Q: An asparagine on a helix of prefoldin subunit alpha, from a Candidatus Lokiarchaeota archaeon, lies beneath the CDR2 loop of a designed nanobody. Here are the two chains.

Target: MDNSNPAQGTDPQALQNEYARIAVSLRQLEEQMNAIESQLGMISNNIEMYEIAKKTVENIKDLEEGAEVLFPIGDIVLAKAKILDPKNFIVNIGADISMEKDAQGAIAYLDKNIELLNNTIVQIQEEAKKVIQQIQMLEGRKNEIARSLGGPQVPSG

Starting nanobody: QVQLVESGGGLVQPGGSLRLSCAASGSNALIFEMGWYRQAPGEQRESVASMISSTIANYADSVKGRFTISRDNAKNTVALQMNSLKPEDTAVYYCHAEGISSYRLVDYWGQGTQVTVSS

Modelled complex:
């Protein structure tokens, strides 16, 4: 990258070359941001799923044996069902392994997983902020070069 | 565009309770954090409580044990249950959200709701 300062009599061609290089870098950073946003979206959806599961366990634990509930089939259809055992839950703990836990145990497992995902989302959010700062810095330099060259005669890019 | 709409403010006696609610509406925005700030006349706006996602809550020391923040993930709403209210809690309360839109970090602010604690 050309390190020339426009205030010091920099060659207009060198400024135009720097402007073009910045445009390429900005496109690359924007693609990185798209990937970060997708990753954050997926993690947020997982957290939401665990929170819904936690709330459902909390609601079921206070029901009587045989209480009528609605069992969802996809997004649109509901079947009537009865809860056989509102005090004990089968929890999938990974690798196709499941354990029986009471409500407190199931909620604790869900809370642990939510905490781990929240820690991951914080780390990715910090990465996103750094990339956004780079985008803002390059946009600022791009605008500075455009002003030095009198506006739209700088190469597009 | 994300818009924040607050509700639940009002006048209450010392020791009373209020519940503030805030709904985020809009499309194409990823919201990281939602929370509440307040501003008393002649003072700077200060953080009261915030939540990342729906489980990690942070509170100002002056409200710990009295206020409880909660978030409804399905509706992108946040609520602040304010108990044992004191005159020093009198302020305009603002809903706040932080997220990403169009490759930028964006802070969203509601218009504010007045909370007055007085005899």
């Amino acid at each position: 990258m050309d390190n020339s300062n426009p205030a010091q009599g920099t060659d207009p061609q060198a400024l135009q070359n720097e402007y073009a290089r910045i445009a390429v870098s900005l496109r690359q950073l924007e693609e990185q941001m798209n990937a970060i946003e997708s990753q954050l979206g997926m993690i947020s959806n997982n957290i939401e799923m665990y929170e819904i599961a936690k709330k459902t366990v909390e609601n079921i634990k206070d029901l009587e044996e045989g209480a009528e509930v609605l069992f969802p089939i996809g997004d649109i259809v509901l079947a009537k069902a009865k809860i056989l055992d509102p005090k004990n839950f089968i929890v999938n703990i990974g690798a196709d392994i499941s354990m029986e836990k009471d409500a407190q145990g199931a909620i604790a497992y869900l809370d642990k997983n939510i905490e781990l995902l929240n820690n991951t989302i914080v780390q990715i959010q910090e990465e996103a902020k750094k990339v956004i700062q780079q985008i803002q810095m390059l946009e600022g330099r791009k605008n500075e070069i455009a002003r030095s060259l009198g506006g739209p005669q700088v190469p597009s890019g | 565009q994300v818009q924040l709409v607050e509700s639940g403010g009002g006048l209450v006696q010392p020791g009373g309770s209020l519940r503030l609610s805030c709904a985020a509406s809009g499309s194409n925005a990823l919201i990281f954090e939602m929370g509440w700030y307040r501003q008393a006349p002649g003072e700077q706006r200060e953080s009261v409580a915030s939540m990342i996602s729906s489980t990690i809550a942070n509170y100002a020391d002056s409200v710990k044990g009295r206020f409880t923040i909660s978030r409804d993930n399905a509706k992108n709403t946040v609520a602040l249950q304010m108990n044992s209210l004191k005159p020093e809690d009198t302020a305009v309360y603002y809903c706040h959200a932080e997220g990403i839109s169009s490759y930028r970090l964006v802070d969203y602010w509601g218009q504010g709701t007045q909370v007055t604690v007085s005899s």

How does the nanobody sit at the outset?

A: All structures and outcomes here are computed, and none rests on a measured affinity. Numbering is sequential along each chain and follows no antibody scheme. That asparagine is the target's N118, which CDR2 meets along with E51 and I114. CDR1 rests against the target's E37, L40 and Q125, while CDR3 spans a helical surface that includes M33, K129 and E139.

Q: What does F32L do in the nanobody's CDR1?

A: Predicted binding is much stronger, and this variant becomes the running best. The phenylalanine lies against the target's L40 and Q125. Leucine gives up L40 but stays against Q125 and adds a backbone hydrogen bond to it. Elsewhere, the binder's S53 gains a hydrogen bond to N118, and its Y103 trades packing against N34 for packing against I135. The smaller side chain may let the whole nanobody settle differently.

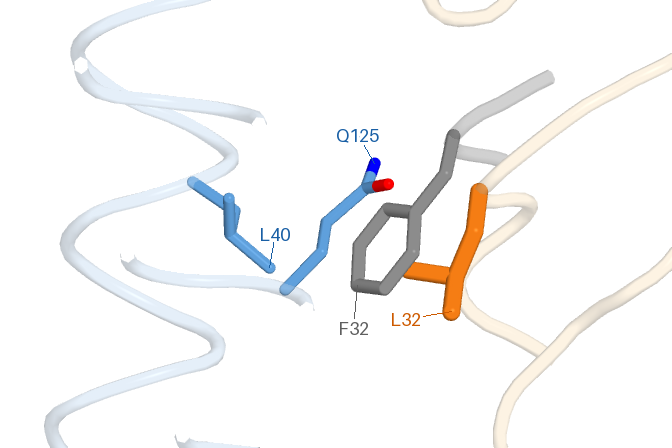
F32L beside the target's L40 and Q125, with the old side chain gray, the new one orange and target residues blue. The close-ups each come from a single predicted structure, whose polar contacts are dashed; the discussion ignores those that don't recur across predictions.

Q: And R104G, in CDR3?

A: Predicted affinity is far lower, so arginine stays. It forms a salt bridge with the target's E139, and glycine has neither the reach nor the charge to do so. The variant has no reliable modelled pose, which leaves the lost bridge as a likely cause and added loop flexibility as another possibility.

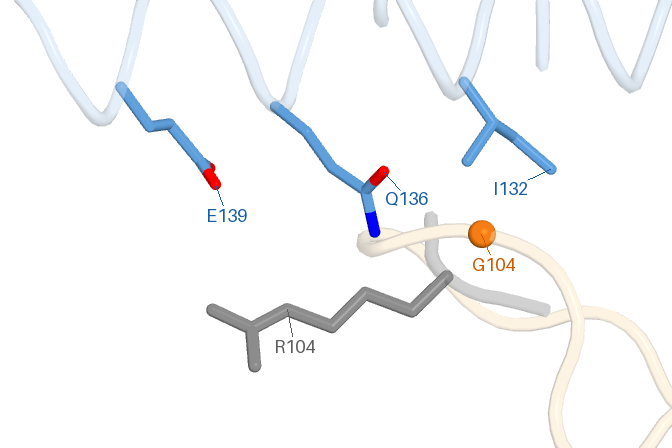
R104G laid onto the earlier design's pose, with the target's I132, Q136 and E139.

Q: What about L105F, next door?

A: This variant has much weaker predicted binding and is set aside. Leucine nestles against the target's I132 and K129, whose long hydrocarbon stem makes a good nonpolar surface. With phenylalanine, the complex cannot be modelled with confidence. The ring is also hydrophobic, so its bulk or flat shape is the likelier problem.

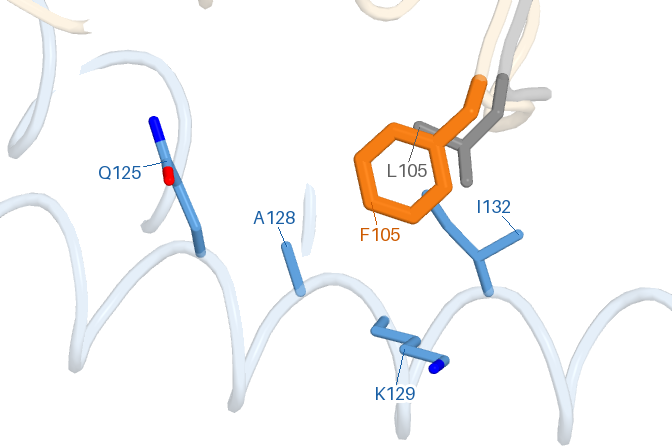
L105F with the target's Q125, A128, K129 and I132.

Q: How does L30T fare in CDR1?

A: It gives higher predicted affinity and joins F32L in the running best. Leucine leans on the target's E37 and L40. Threonine loses L40, but keeps touching E37 and hydrogen-bonds to it, and a hydroxyl is plausibly a better neighbor for a carboxylate. In CDR3, I100 also picks up packing against E37, as Y103 does against N34.

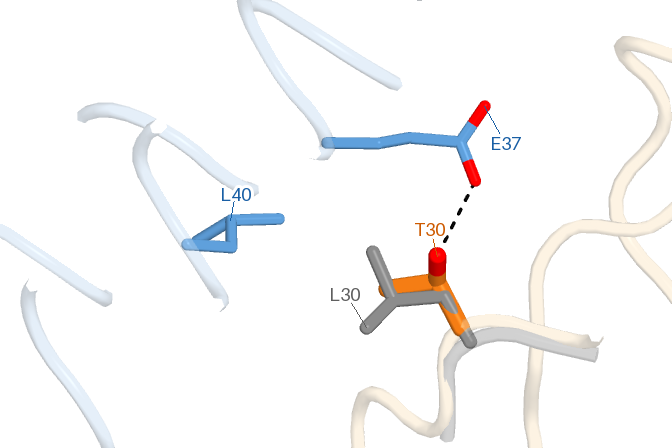
L30T with the target's E37 and L40.

Q: What happens with R104Y?

A: Predicted binding is weaker, and the running best keeps its arginine. Tyrosine rests against the target's Q136 and hydrogen-bonds to E139, but it cannot form the salt bridge. Taken with the larger drop for glycine, this suggests that a neutral donor recovers only part of what a positive charge offers here.

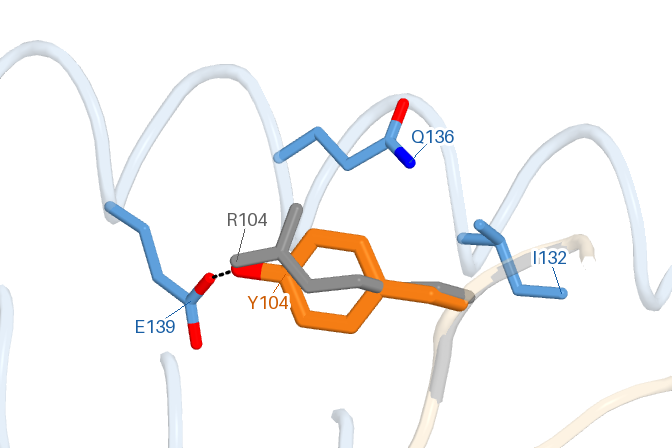
R104Y with the target's I132, Q136 and E139.

Q: What comes of I56Q, in CDR2?

A: Predicted affinity is about the same, and the substitution is not carried forward. Isoleucine lies against the target's N118, whereas glutamine hydrogen-bonds to the adjacent N119. One contact seems to offset the other, so a new hydrogen bond is not automatically a gain.

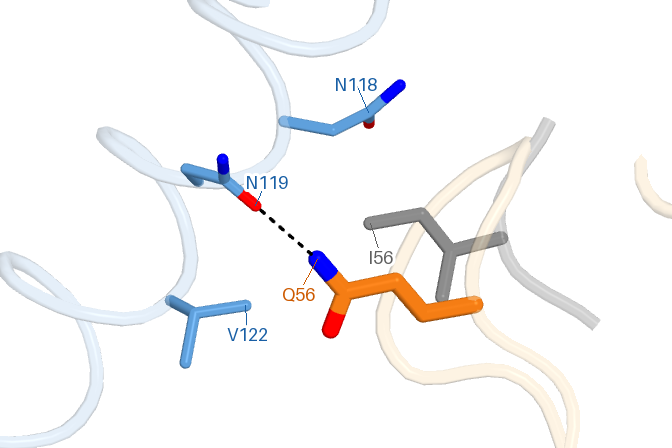
I56Q with the target's N118, N119 and V122.

Q: What if CDR2 takes I52V, S53G and S54T together?

A: Predicted binding is stronger, and all three enter the running best. The binder's S54 only grazes the target's I47 and E51, while T54 hydrogen-bonds to E51 and engages N118 through both side chain and backbone. G53 gives up serine's hydrogen bond to N118 and just brushes N118 and I121. V52, like the isoleucine, lightly touches I121, V122 and Q125, and now N118 too. The binder's T55 also comes to rest against N118. The bonds from T54 are an appealing explanation, but no substitution is tested alone, so the credit belongs to the set.

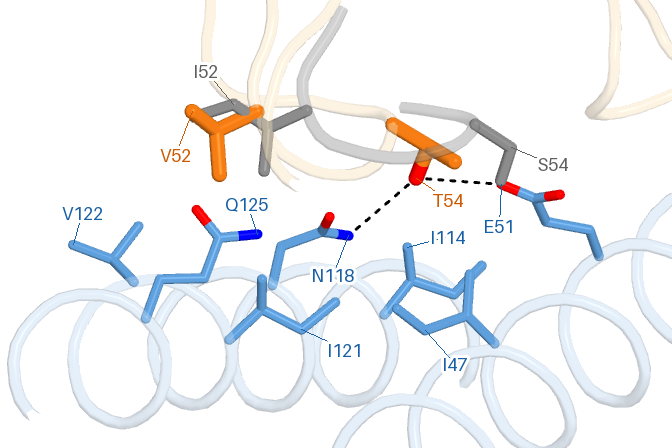
S54T and I52V with the target's I47, E51, I114, N118, I121, V122 and Q125.

Q: How does E98Q, in CDR3, compare?

A: It leaves predicted binding essentially unchanged, and glutamate stays. E98 forms a salt bridge with the target's K129, which the neutral glutamine hardly reaches. This bridge apparently contributes little, perhaps because pairing the charges only just repays the cost of taking them out of water.

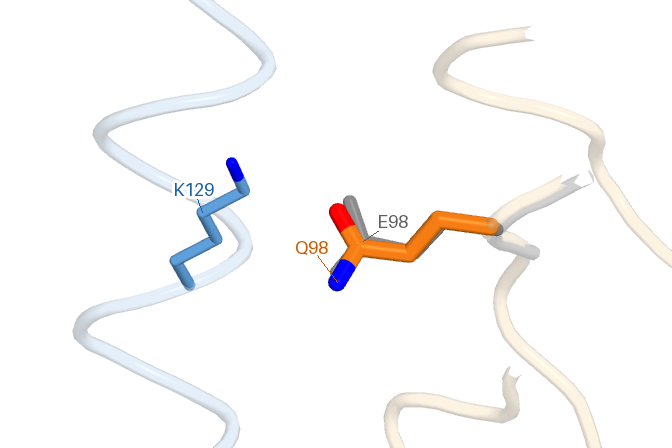
E98Q with the target's K129.

Q: What is the effect of L32V?

A: Predicted affinity falls steeply, so leucine remains. L32 sits against the target's Q125 and bonds to it through the backbone, but the valine variant yields no dependable pose. Valine is shorter and branches right beside the backbone, so it may fail to fill the space or to hold the loop in the same shape.

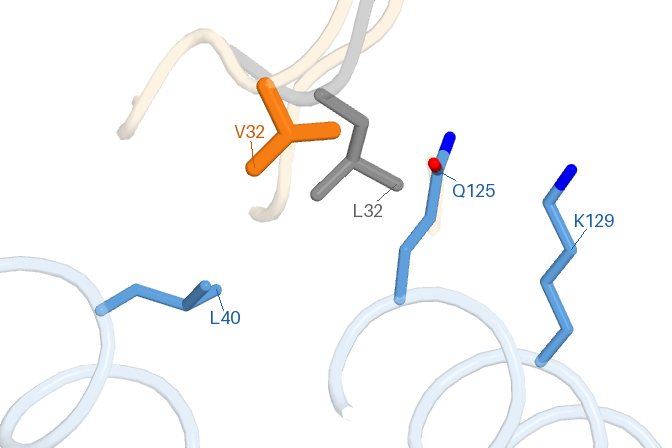
L32V with the target's L40, Q125 and K129.

Q: And N28S in CDR1, combined with S101R and S102R in CDR3?

A: There is no real change in predicted affinity, and none of them is kept. These binder positions make no lasting contact with the target before or after. Although the site has several glutamates, extra positive charge seems to achieve little when it finds no partner.

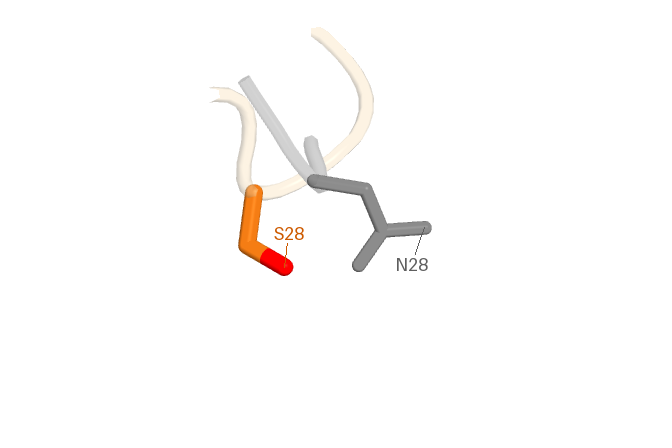
N28S, with no target residue close enough to be drawn.

Q: Where does V52N lead?

A: To weaker predicted binding, so valine is retained. V52 skims the target's N118, I121, V122 and Q125. Asparagine brushes only V122 and Q125, and the binder's T55 loses its packing against N118. A polar amide probably suits this partly hydrophobic patch less well, even though the contacts are light.

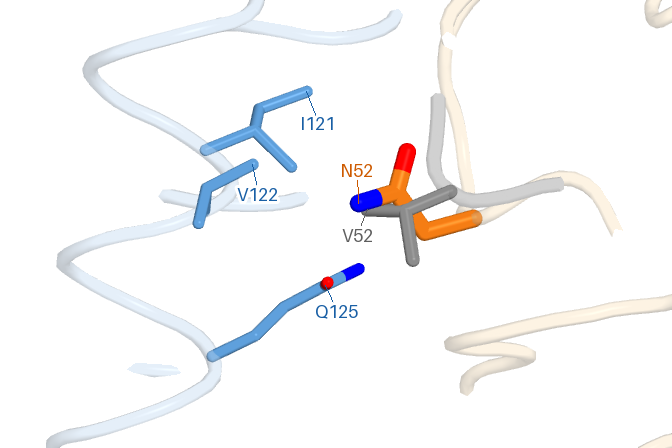
V52N with the target's I121, V122 and Q125.

Q: What does Y103V do in CDR3?

A: Predicted binding becomes far weaker, and tyrosine stays. Y103 spreads over the target's E30, M33 and N34 and hydrogen-bonds to N34. With valine, no trustworthy pose emerges. It lacks both the broad ring and the hydroxyl, and this variant cannot tell us which matters more.

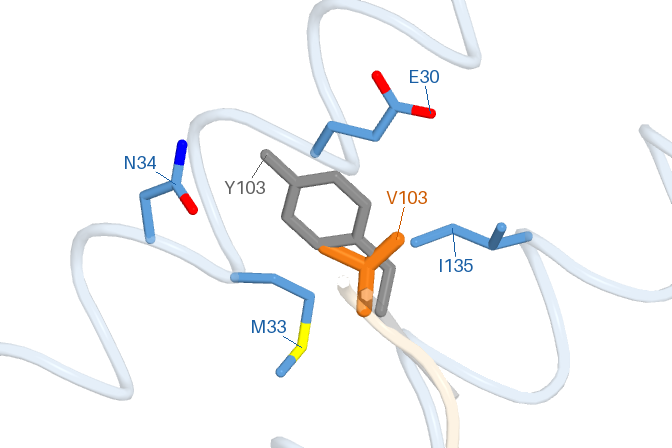
Y103V with the target's E30, M33, N34 and I135.

Q: What about L32N?

A: Much lower predicted affinity results, and the running best is unchanged. Leucine's packing and backbone bond with the target's Q125 give way to an uncertain pose. Asparagine branches like leucine but is polar. Since phenylalanine and valine also do worse, the position seems to need both leucine's nonpolar character and its dimensions.

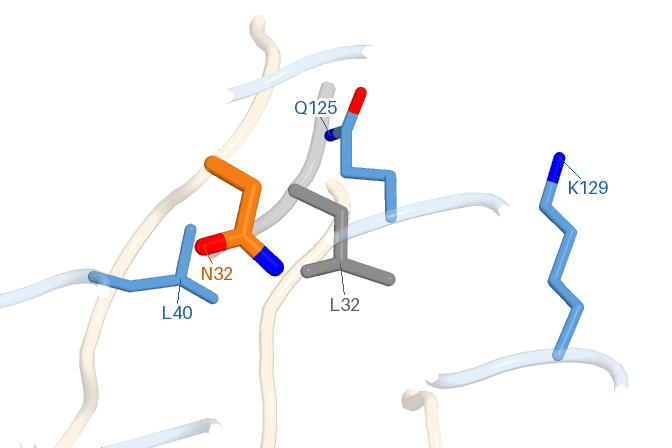
L32N with the target's L40, Q125 and K129.

Q: What happens when T30L, L32F and T54S are made at once?

A: Predicted binding is much weaker, and the variant is dropped. These restore the starting residues at positions that hydrogen-bond to the target's E37, Q125, E51 and N118 in the running best. The resulting pose is too uncertain to show which contacts survive. The loss agrees with the earlier gains from F32L and L30T, but it cannot be divided among the substitutions.

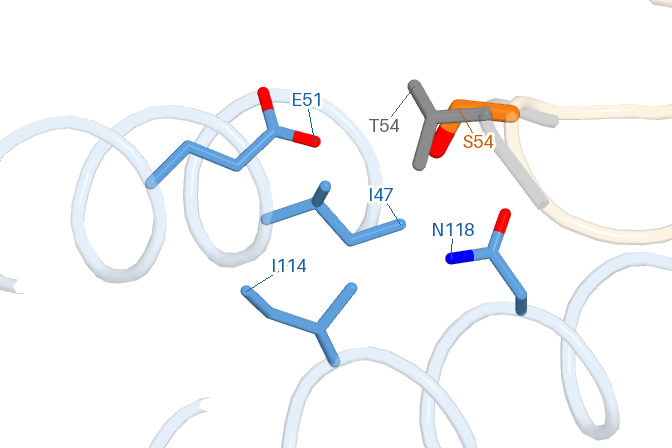
T54S laid onto the earlier design's pose, with the target's I47, E51, I114 and N118.

Q: And L105Y?

A: Predicted affinity is far lower, so leucine stays. Its snug contact with the target's K129 and I132 is replaced by a complex that cannot be placed reliably. Tyrosine and phenylalanine fare alike, which suggests that an aromatic ring fits poorly here, with or without a hydroxyl.

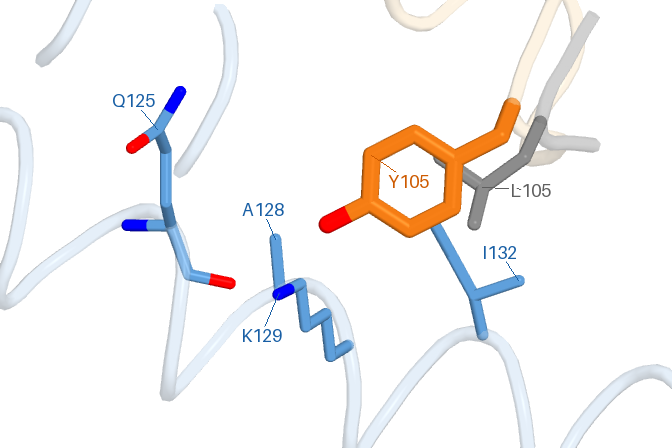
L105Y with the target's Q125, A128, K129 and I132.

Q: Which design is best overall?

A: The one carrying L30T, F32L, I52V, S53G and S54T. Its predicted binding is much stronger than the starting nanobody's, and its interface is modelled with confidence.

Final nanobody: QVQLVESGGGLVQPGGSLRLSCAASGSNATILEMGWYRQAPGEQRESVASMVGTTIANYADSVKGRFTISRDNAKNTVALQMNSLKPEDTAVYYCHAEGISSYRLVDYWGQGTQVTVSS

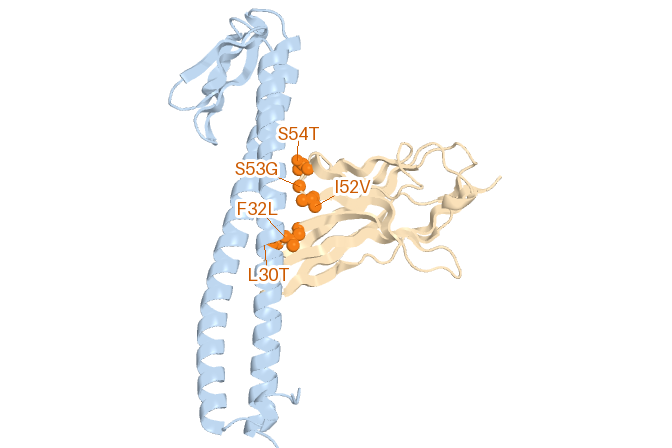
The final complex, with the target pale blue, the binder pale orange and side chains that differ from the start as orange spheres.

Q: What does this target want from a binder?

A: In CDR1, the predictions favor a small hydrogen-bonding residue at 30 facing the target's E37, and leucine at 32 against Q125. In CDR2, they favor the combination of V52, G53 and T54, with T54 bonding to the target's E51 and N118, and T55 and I56 also meeting N118. In CDR3, they favor tyrosine at 103 over the target's E30, M33 and N34, arginine at 104 paired with E139, and leucine at 105 against K129 and I132. The binder's I100 adds nonpolar contact with M33, E37 and I132, though it is never varied.

Glutamine is tolerated at binder positions 56 and 98, and arginines at 101 and 102 bring no evident benefit. The predictions argue against phenylalanine, valine or asparagine at 32, asparagine at 52, shrinking 103 to valine, losing the charge at 104, and aromatic rings at 105.